Designing a minibinder for a YubB ferredoxin-like protein

The target is a YubB ferredoxin-like domain-containing protein from Eubacteriales.

Target sequence: MPEPLSNQSGAEQELPQYIECLLSVSGDAAFLNTFDKAFRSGCGPQWADRPPNTKPRYSFHALFPVPEEIQRRGFLKAGRLWCAGYWEAGGDLCEMQVKRVLGERRYRFFVWDTLPKNMFRVVSRHYPTLKFCLTALIKDDNSVLWDNELTLREYMIANGQYMGSYRRNETDAFAQIREGMGFQP

Starting binder: MFEDLDVDSLSPQELLEYKAEIIYRLSTGSYAKNPDVHPKEFQIYLKLSDKLEEAKKEGYDLSEAKKAVKERYAHLGKYSRILDKILEQE

Co-folded model of the target and the binder:
Amino acid sequence: MPEPLSNQSGAEQELPQYIECLLSVSGDAAFLNTFDKAFRSGCGPQWADRPPNTKPRYSFHALFPVPEEIQRRGFLKAGRLWCAGYWEAGGDLCEMQVKRVLGERRYRFFVWDTLPKNMFRVVSRHYPTLKFCLTALIKDDNSVLWDNELTLREYMIANGQYMGSYRRNETDAFAQIREGMGFQP
Amino acid sequence: MFEDLDVDSLSPQELLEYKAEIIYRLSTGSYAKNPDVHPKEFQIYLKLSDKLEEAKKEGYDLSEAKKAVKERYAHLGKYSRILDKILEQE
Repeated sequence: MPEPLSNQSGAEQELPQYIECLLSVSGDAAFLNTFDKAFRSGCGPQWADRPPNTKPRYSFHALFPVPEEIQRRGFLKAGRLWCAGYWEAGGDLCEMQVKRVLGERRYRFFVWDTLPKNMFRVVSRHYPTLKFCLTALIKDDNSVLWDNELTLREYMIANGQYMGSYRRNETDAFAQIREGMGFQP
Repeated sequence: MFEDLDVDSLSPQELLEYKAEIIYRLSTGSYAKNPDVHPKEFQIYLKLSDKLEEAKKEGYDLSEAKKAVKERYAHLGKYSRILDKILEQE
């Protein structure tokens, strides 16, 4: 039986989960530069039910575009569901920070609702020599062992496939990874 | 099943029920596992939404249908959150 509090909390006390993500992309410098340039080449989706925003930014939309018809129907009627199904995210990313080191690009960003693992799995097929490691700190309602606690989730992704994944109830591990990548709390 | 669905013959309650089922499939990652499969299901979702807007313009009260759908999917935790947001538009 699912825990009644987490289901009721989801219905009455459900606040959108704002998920901190760390992404490490490693490989040959030319492909890293091509990926990074593509990642920042647009301005995000233009939802008909939201004010337009054409300011250039890093965006999921630049790598894996929302169809124009979905954008025209608006975020509430079509876009939210599309993003949940195709990106596994509650919308485009927020608050991007980037660090560049030899052989690696490091990204810190935030996403609403869910961890965007399918976003990077799909994109990784277009960059088959690059390795993607997506780490997030999320509240896992389905964990019997870590009731309503934040858990670390990590997905290793290459060429359209999940190569491995880890799940830990150790929030200190996430902070250590973030610090090791050069990002401030 | 959705490819053979005659959307024009559905009652407003049936429209909402099929819409909720497609939301469930999207929320459980069906497209995430194979994003090139079922593009037609998303097109059907859009048609269902259009027909529901027509029913609302004609004065159909969706309150009981929304309650029934919400109860059917209430046990699904995080996925019910997306459904709740979409049902708010009905």

All structures here are computed, and every verdict on binding is a prediction drawn from a modeled interface, not a measurement.

The first design makes the change Gln43Arg in the binder's second helix, where glutamine only grazes the target's Glu69. Predicted binding is about the same, so the starting binder remains the incumbent, the best design so far. The arginine finds no lasting partner despite the opposite charge nearby.

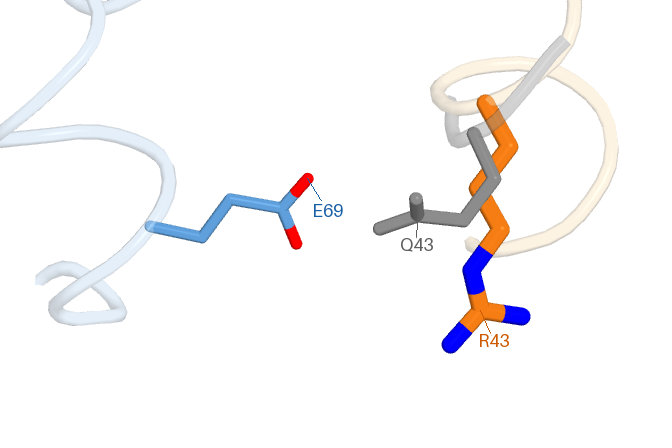
Gln43Arg beside the target's Glu69, with the old side chain gray, the new one orange and the target blue. Here and below, any dashes link polar atoms that lie close in one sampled model; only those that persist from model to model count as bonds in the text.

Along the same helix, Asp50Thr replaces an aspartate that forms a salt bridge with the target's Arg73. The change is predicted to impair binding and is dropped. The binder can no longer be placed reliably, perhaps because neutral threonine cannot supply the charge pairing.

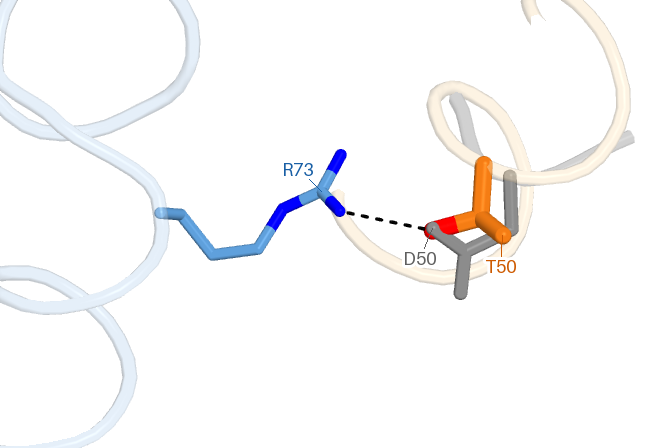
Asp50Thr with the target's Arg73.

Pro39Asp, also in the second helix, replaces a proline that brushes the target's Tyr86. The predicted effect is strongly positive, and this design becomes the incumbent. Asp39 hydrogen-bonds to Tyr86 and the binder shifts: its Leu46 meets the target's Ile70, and its Lys78 reaches the target's Glu14 and Asp141. Meanwhile, binder residues Ile86 and Gln89 leave the target's Leu81 and Leu76. Both the new bond and the repositioning may contribute.

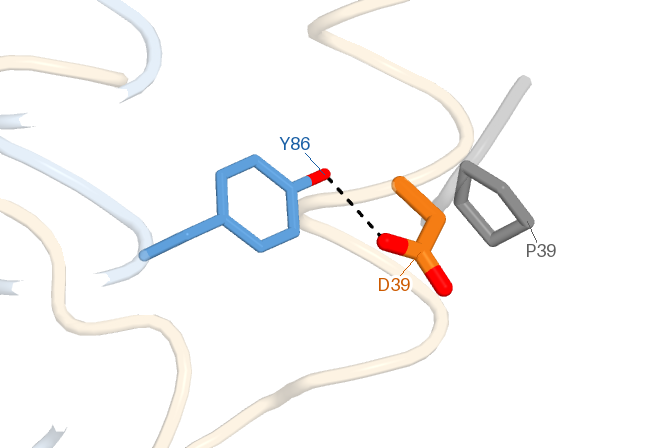
Pro39Asp with the target's Tyr86.

Next door, His38Gln changes a histidine resting against the target's Tyr86. This is predicted to impair binding. Glutamine keeps that contact and hydrogen-bonds to the backbone of the target's Gly85, but the binder moves, parting its Tyr31 from Tyr86 and its Lys78 from the target's Glu14. The lost packing may outweigh the added bond.

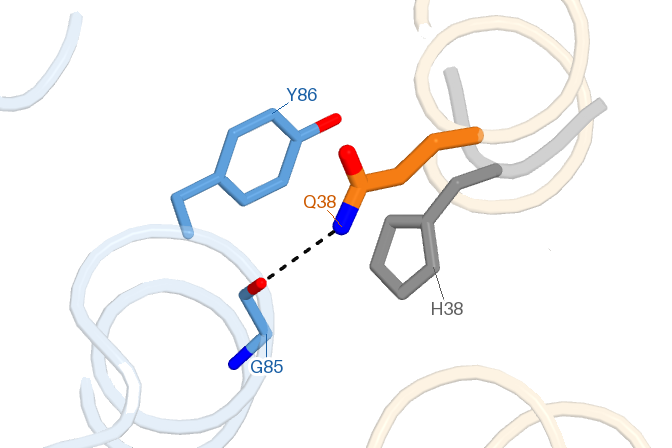
His38Gln with the target's Gly85 and Tyr86.

Phe42Gln replaces a second-helix ring nestled among the target's Ile70, Leu81, Trp82 and Tyr86. The predicted effect is strongly negative. No dependable bound arrangement emerges, probably because a polar amide is a poor match for this hydrophobic pocket.

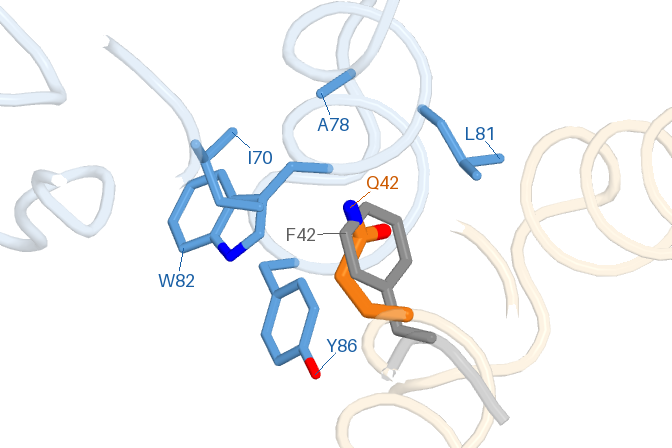
Phe42Gln among the target's Ile70, Leu81, Trp82 and Tyr86.

Asp50Gln returns to the binder's salt bridge with the target's Arg73. It is predicted to impair binding severely, and the binder's placement becomes uncertain. Glutamine can form hydrogen bonds, but like threonine it lacks the negative charge that seems to matter here.

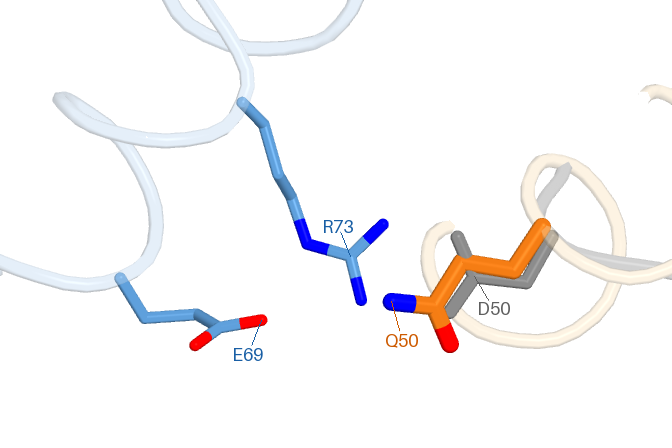
Asp50Gln laid onto the incumbent's pose, near the target's Glu69 and Arg73.

Phe42Ile puts a branched aliphatic side chain where the ring meets the target's Ile70, Leu81, Trp82 and Tyr86. The predicted effect is large and negative, with no trustworthy docking. Taken with the glutamine result, this suggests that the pocket needs phenylalanine's size and flat shape as well as its hydrophobicity.

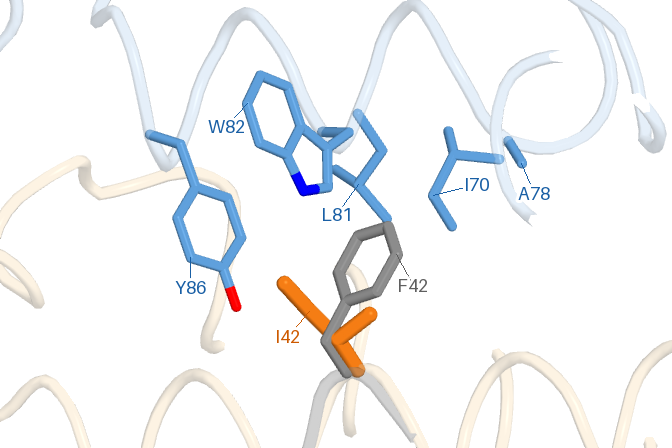
Phe42Ile laid onto the incumbent's pose, among the target's Ile70, Leu81, Trp82 and Tyr86.

In the binder's fourth helix, Ile82Glu changes a residue with no stable hold on the target. The predicted effect is neutral, and the incumbent stays. Glutamate finds no partner either, and the binder's Lys78 slips off the target's Glu14 at little apparent cost.

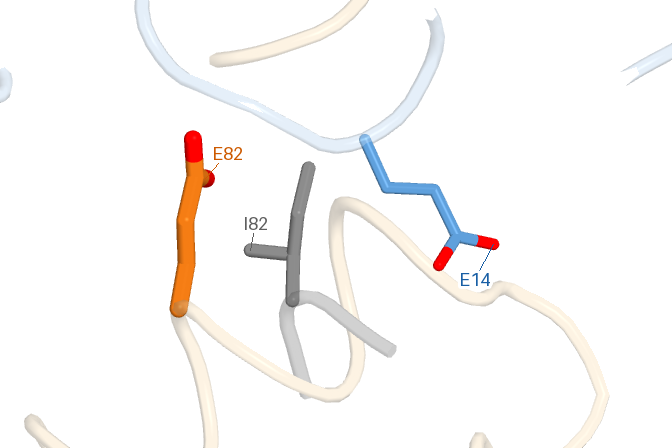
Ile82Glu with the target's Glu14.

Leu46Gln alters a second-helix leucine lying against the target's Ile70 and Arg73. This change is predicted to impair binding greatly, and leaves the complex poorly defined. Leucine probably covers the isoleucine and the hydrocarbon stem of the arginine, a job that suits a polar amide less well.

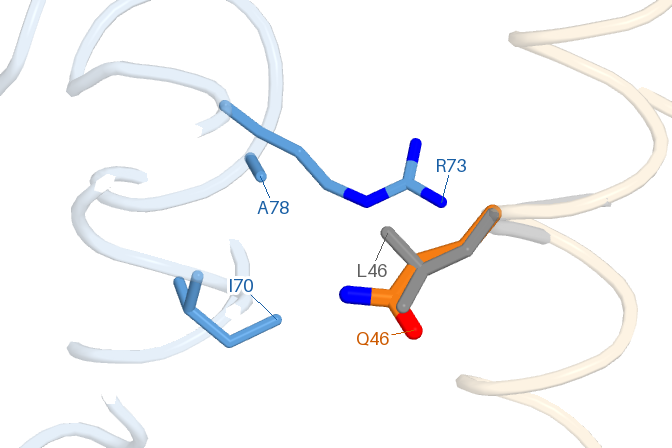
Leu46Gln laid onto the incumbent's pose, with the target's Ile70, Arg73 and Ala78.

Lys33Glu reverses a charge in a binder loop, where the incumbent's lysine has no consistent target contact. It is predicted to improve binding and joins Pro39Asp in the new incumbent. Glu33 forms a salt bridge with the target's Arg121, while the binder's Tyr31 settles against the target's Phe64 and Val122. Complementary charge plausibly helps seat the whole loop.

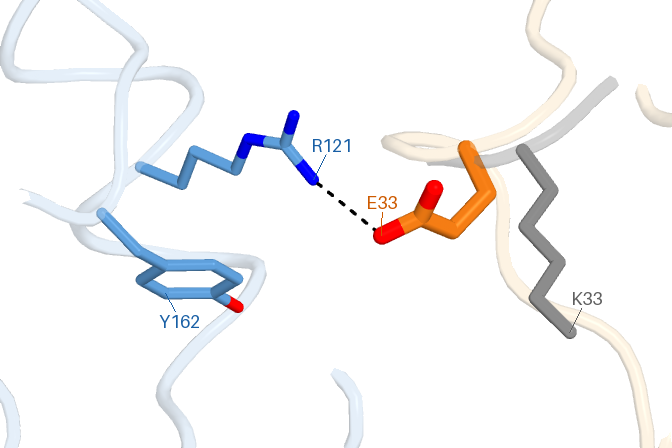
Lys33Glu with the target's Arg121 and Tyr162.

On this new background comes His38Gln, with the histidine now touching the target's Gly85 and Tyr86. The predicted effect is negative. Glutamine again bonds to the Gly85 backbone, and the binder shifts. Its fourth helix gains contacts, including a salt bridge from Arg81 to the target's Asp141, but its Tyr31 loses the target's Phe64, Tyr86 and Val122, apparently a poor trade.

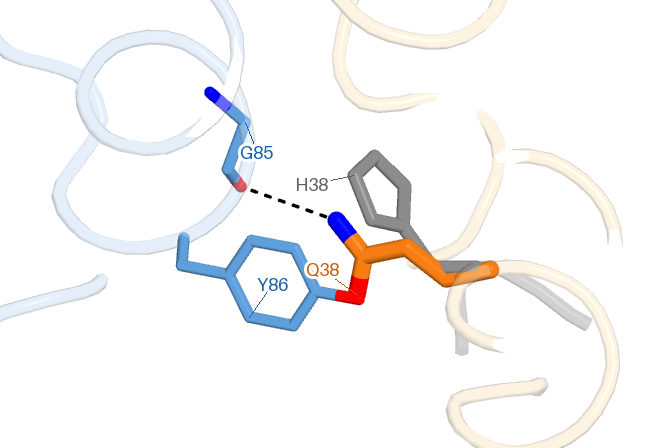
His38Gln beside the target's Gly85 and Tyr86.

Leu76Met changes a binder loop residue that does not steadily engage the target. Predicted binding is essentially unchanged, and the change is not kept. Methionine also stays out of the interface, which probably explains the indifference.

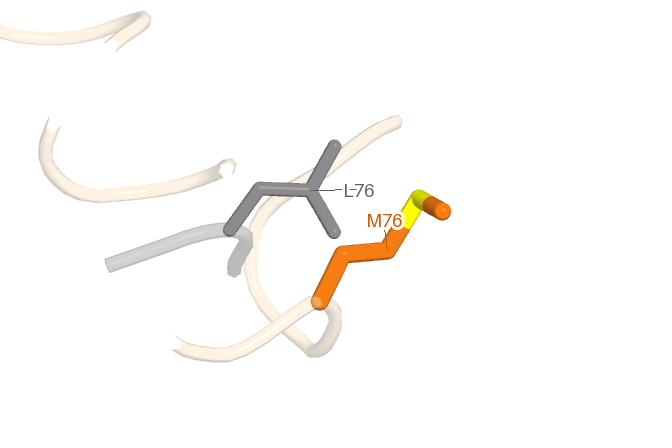
The binder's Leu76Met, with no target residue close enough to draw.

Tyr31Asp replaces the binder loop's ring that lies against the target's Phe64, Tyr86 and Val122. The predicted effect is sharply negative. Aspartate makes no lasting contact, the binder moves, and its Glu33 loses the salt bridge to the target's Arg121, although its Gln89 regains the target's Leu76. A small charged group likely cannot anchor the loop on this nonpolar patch.

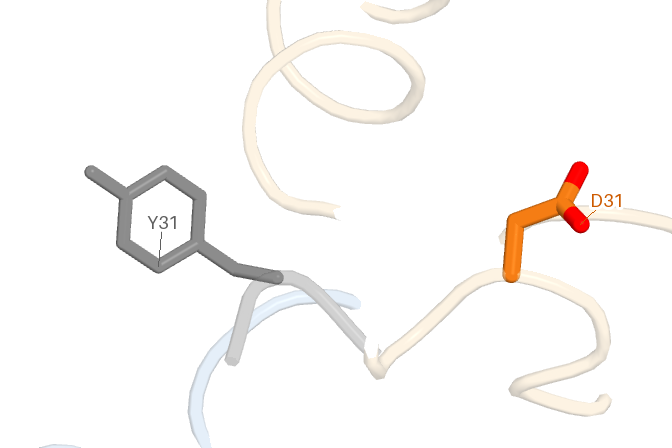
Tyr31Asp with the old binder laid onto the new pose and no target residue near enough to draw.

Near the end of the fourth helix, Gln89Thr changes a residue with no firm target contact in the incumbent. This is predicted to improve binding, and it is carried forward with Pro39Asp and Lys33Glu. Threonine tucks against the target's Leu76 and Lys77. As the binder shifts, its Glu53 forms a salt bridge with Lys77 and its Arg81 hydrogen-bonds to the backbone of the target's Glu14. The shorter, methyl-bearing side chain may allow a closer fit.

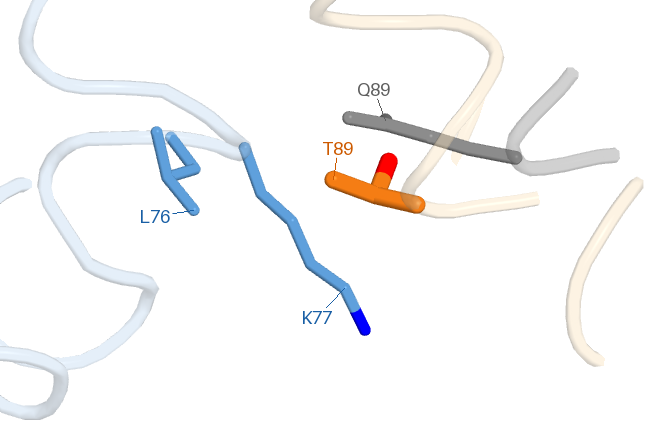
Gln89Thr with the target's Leu76 and Lys77.

Asp50Leu puts a hydrophobic residue in place of the aspartate paired with the target's Arg73. The predicted effect is heavily negative, and no convincing complex forms in the model. All three neutral replacements fall short, which points to the charge.

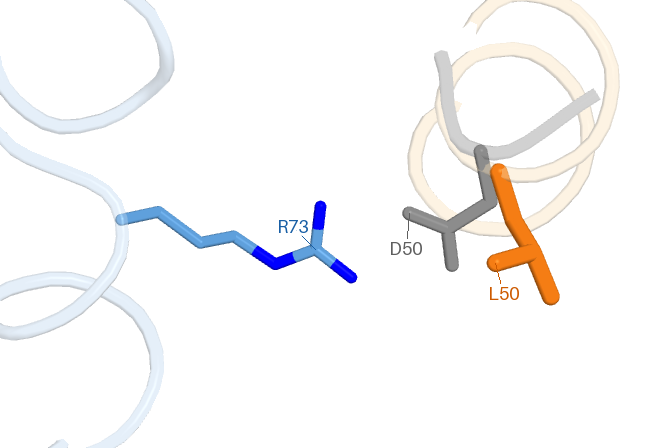
Asp50Leu laid onto the incumbent's pose, with the target's Arg73.

Lys78Tyr replaces the fourth-helix lysine that forms a salt bridge with the target's Asp141. It is predicted to impair binding substantially. Tyrosine leans on the target's Glu14 instead, and hydrogen bonds vanish from the binder's Ser30 to the target's Asn118 and between the backbones of binder Tyr31 and target Gly85. The ring's packing seems not to repay the lost charge pair and the loosened loop.

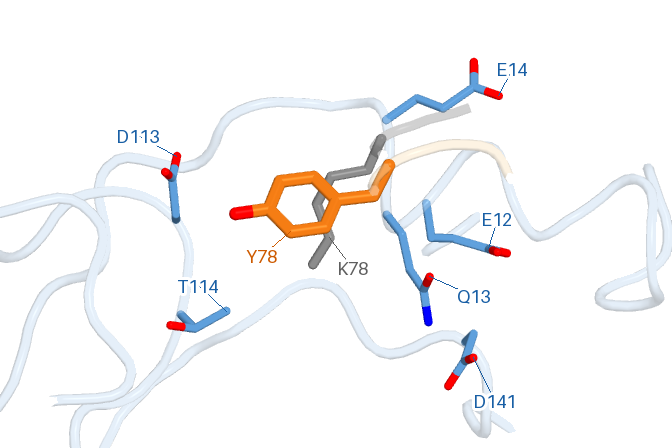
Lys78Tyr with target residues including Glu14, Asp113 and Asp141.

His38Gln is then made on the current incumbent, whose histidine still rests on the target's Gly85 and Tyr86. Here the predicted effect is strongly negative. Glutamine makes the same backbone bond, and the shifted binder gains a hydrogen bond to the target's Arg121 and a salt bridge to its Glu14. However, binder Ser30 loses target Asn118, and binder Tyr31 loses target Phe64 and Gly85. On every background this change costs Tyr31 contacts, suggesting that histidine helps position the loop.

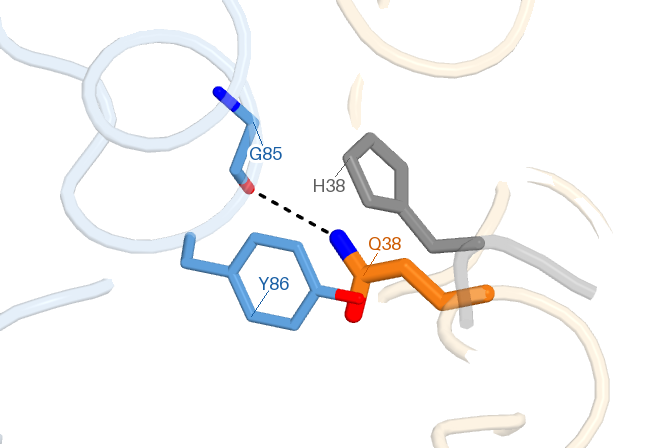
His38Gln next to the target's Gly85 and Tyr86.

The best design combines Pro39Asp, Lys33Glu and Gln89Thr. Its interface is modeled with confidence, and it is predicted to bind far better than the starting binder.

Final sequence: MFEDLDVDSLSPQELLEYKAEIIYRLSTGSYAENPDVHDKEFQIYLKLSDKLEEAKKEGYDLSEAKKAVKERYAHLGKYSRILDKILETE

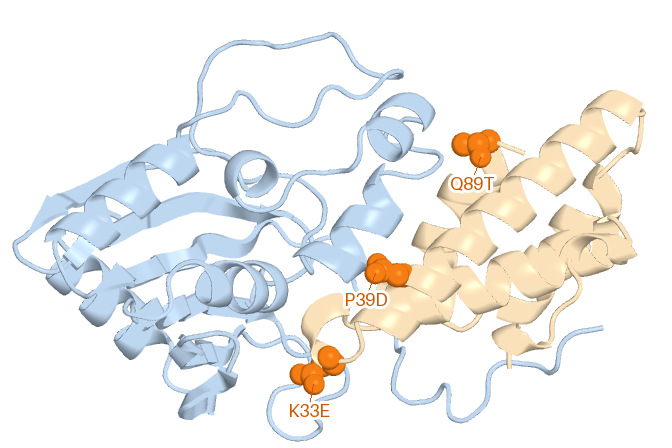
The final complex, with the target pale blue, the binder pale orange and the changed side chains as orange spheres.

The predictions favor a binder with a hydrophobic center. That means an aromatic Phe42 in the target's pocket of Ile70, Leu81, Trp82 and Tyr86, and a nonpolar Leu46 over the target's Ile70 and Arg73. In the binder's loop, Tyr31 supplies a ring for the target's Phe64, Tyr86 and Val122, apparently supported by the binder's His38. At the edge, a compact Thr89 suits the target's Leu76 and Lys77.

Around this center, the predictions favor matched polar partners: acidic binder residues at 50 and 33 for the target's Arg73 and Arg121, aspartate at 39 for its Tyr86, and lysine at 78 for its Asp141. They argue against neutralizing binder positions 50 or 78, giving up the rings at 31 or 42, making 46 polar, or trading His38 for an extra hydrogen bond. The changes tried at binder positions 43, 76 and 82, which have little or no hold on the target, make little predicted difference.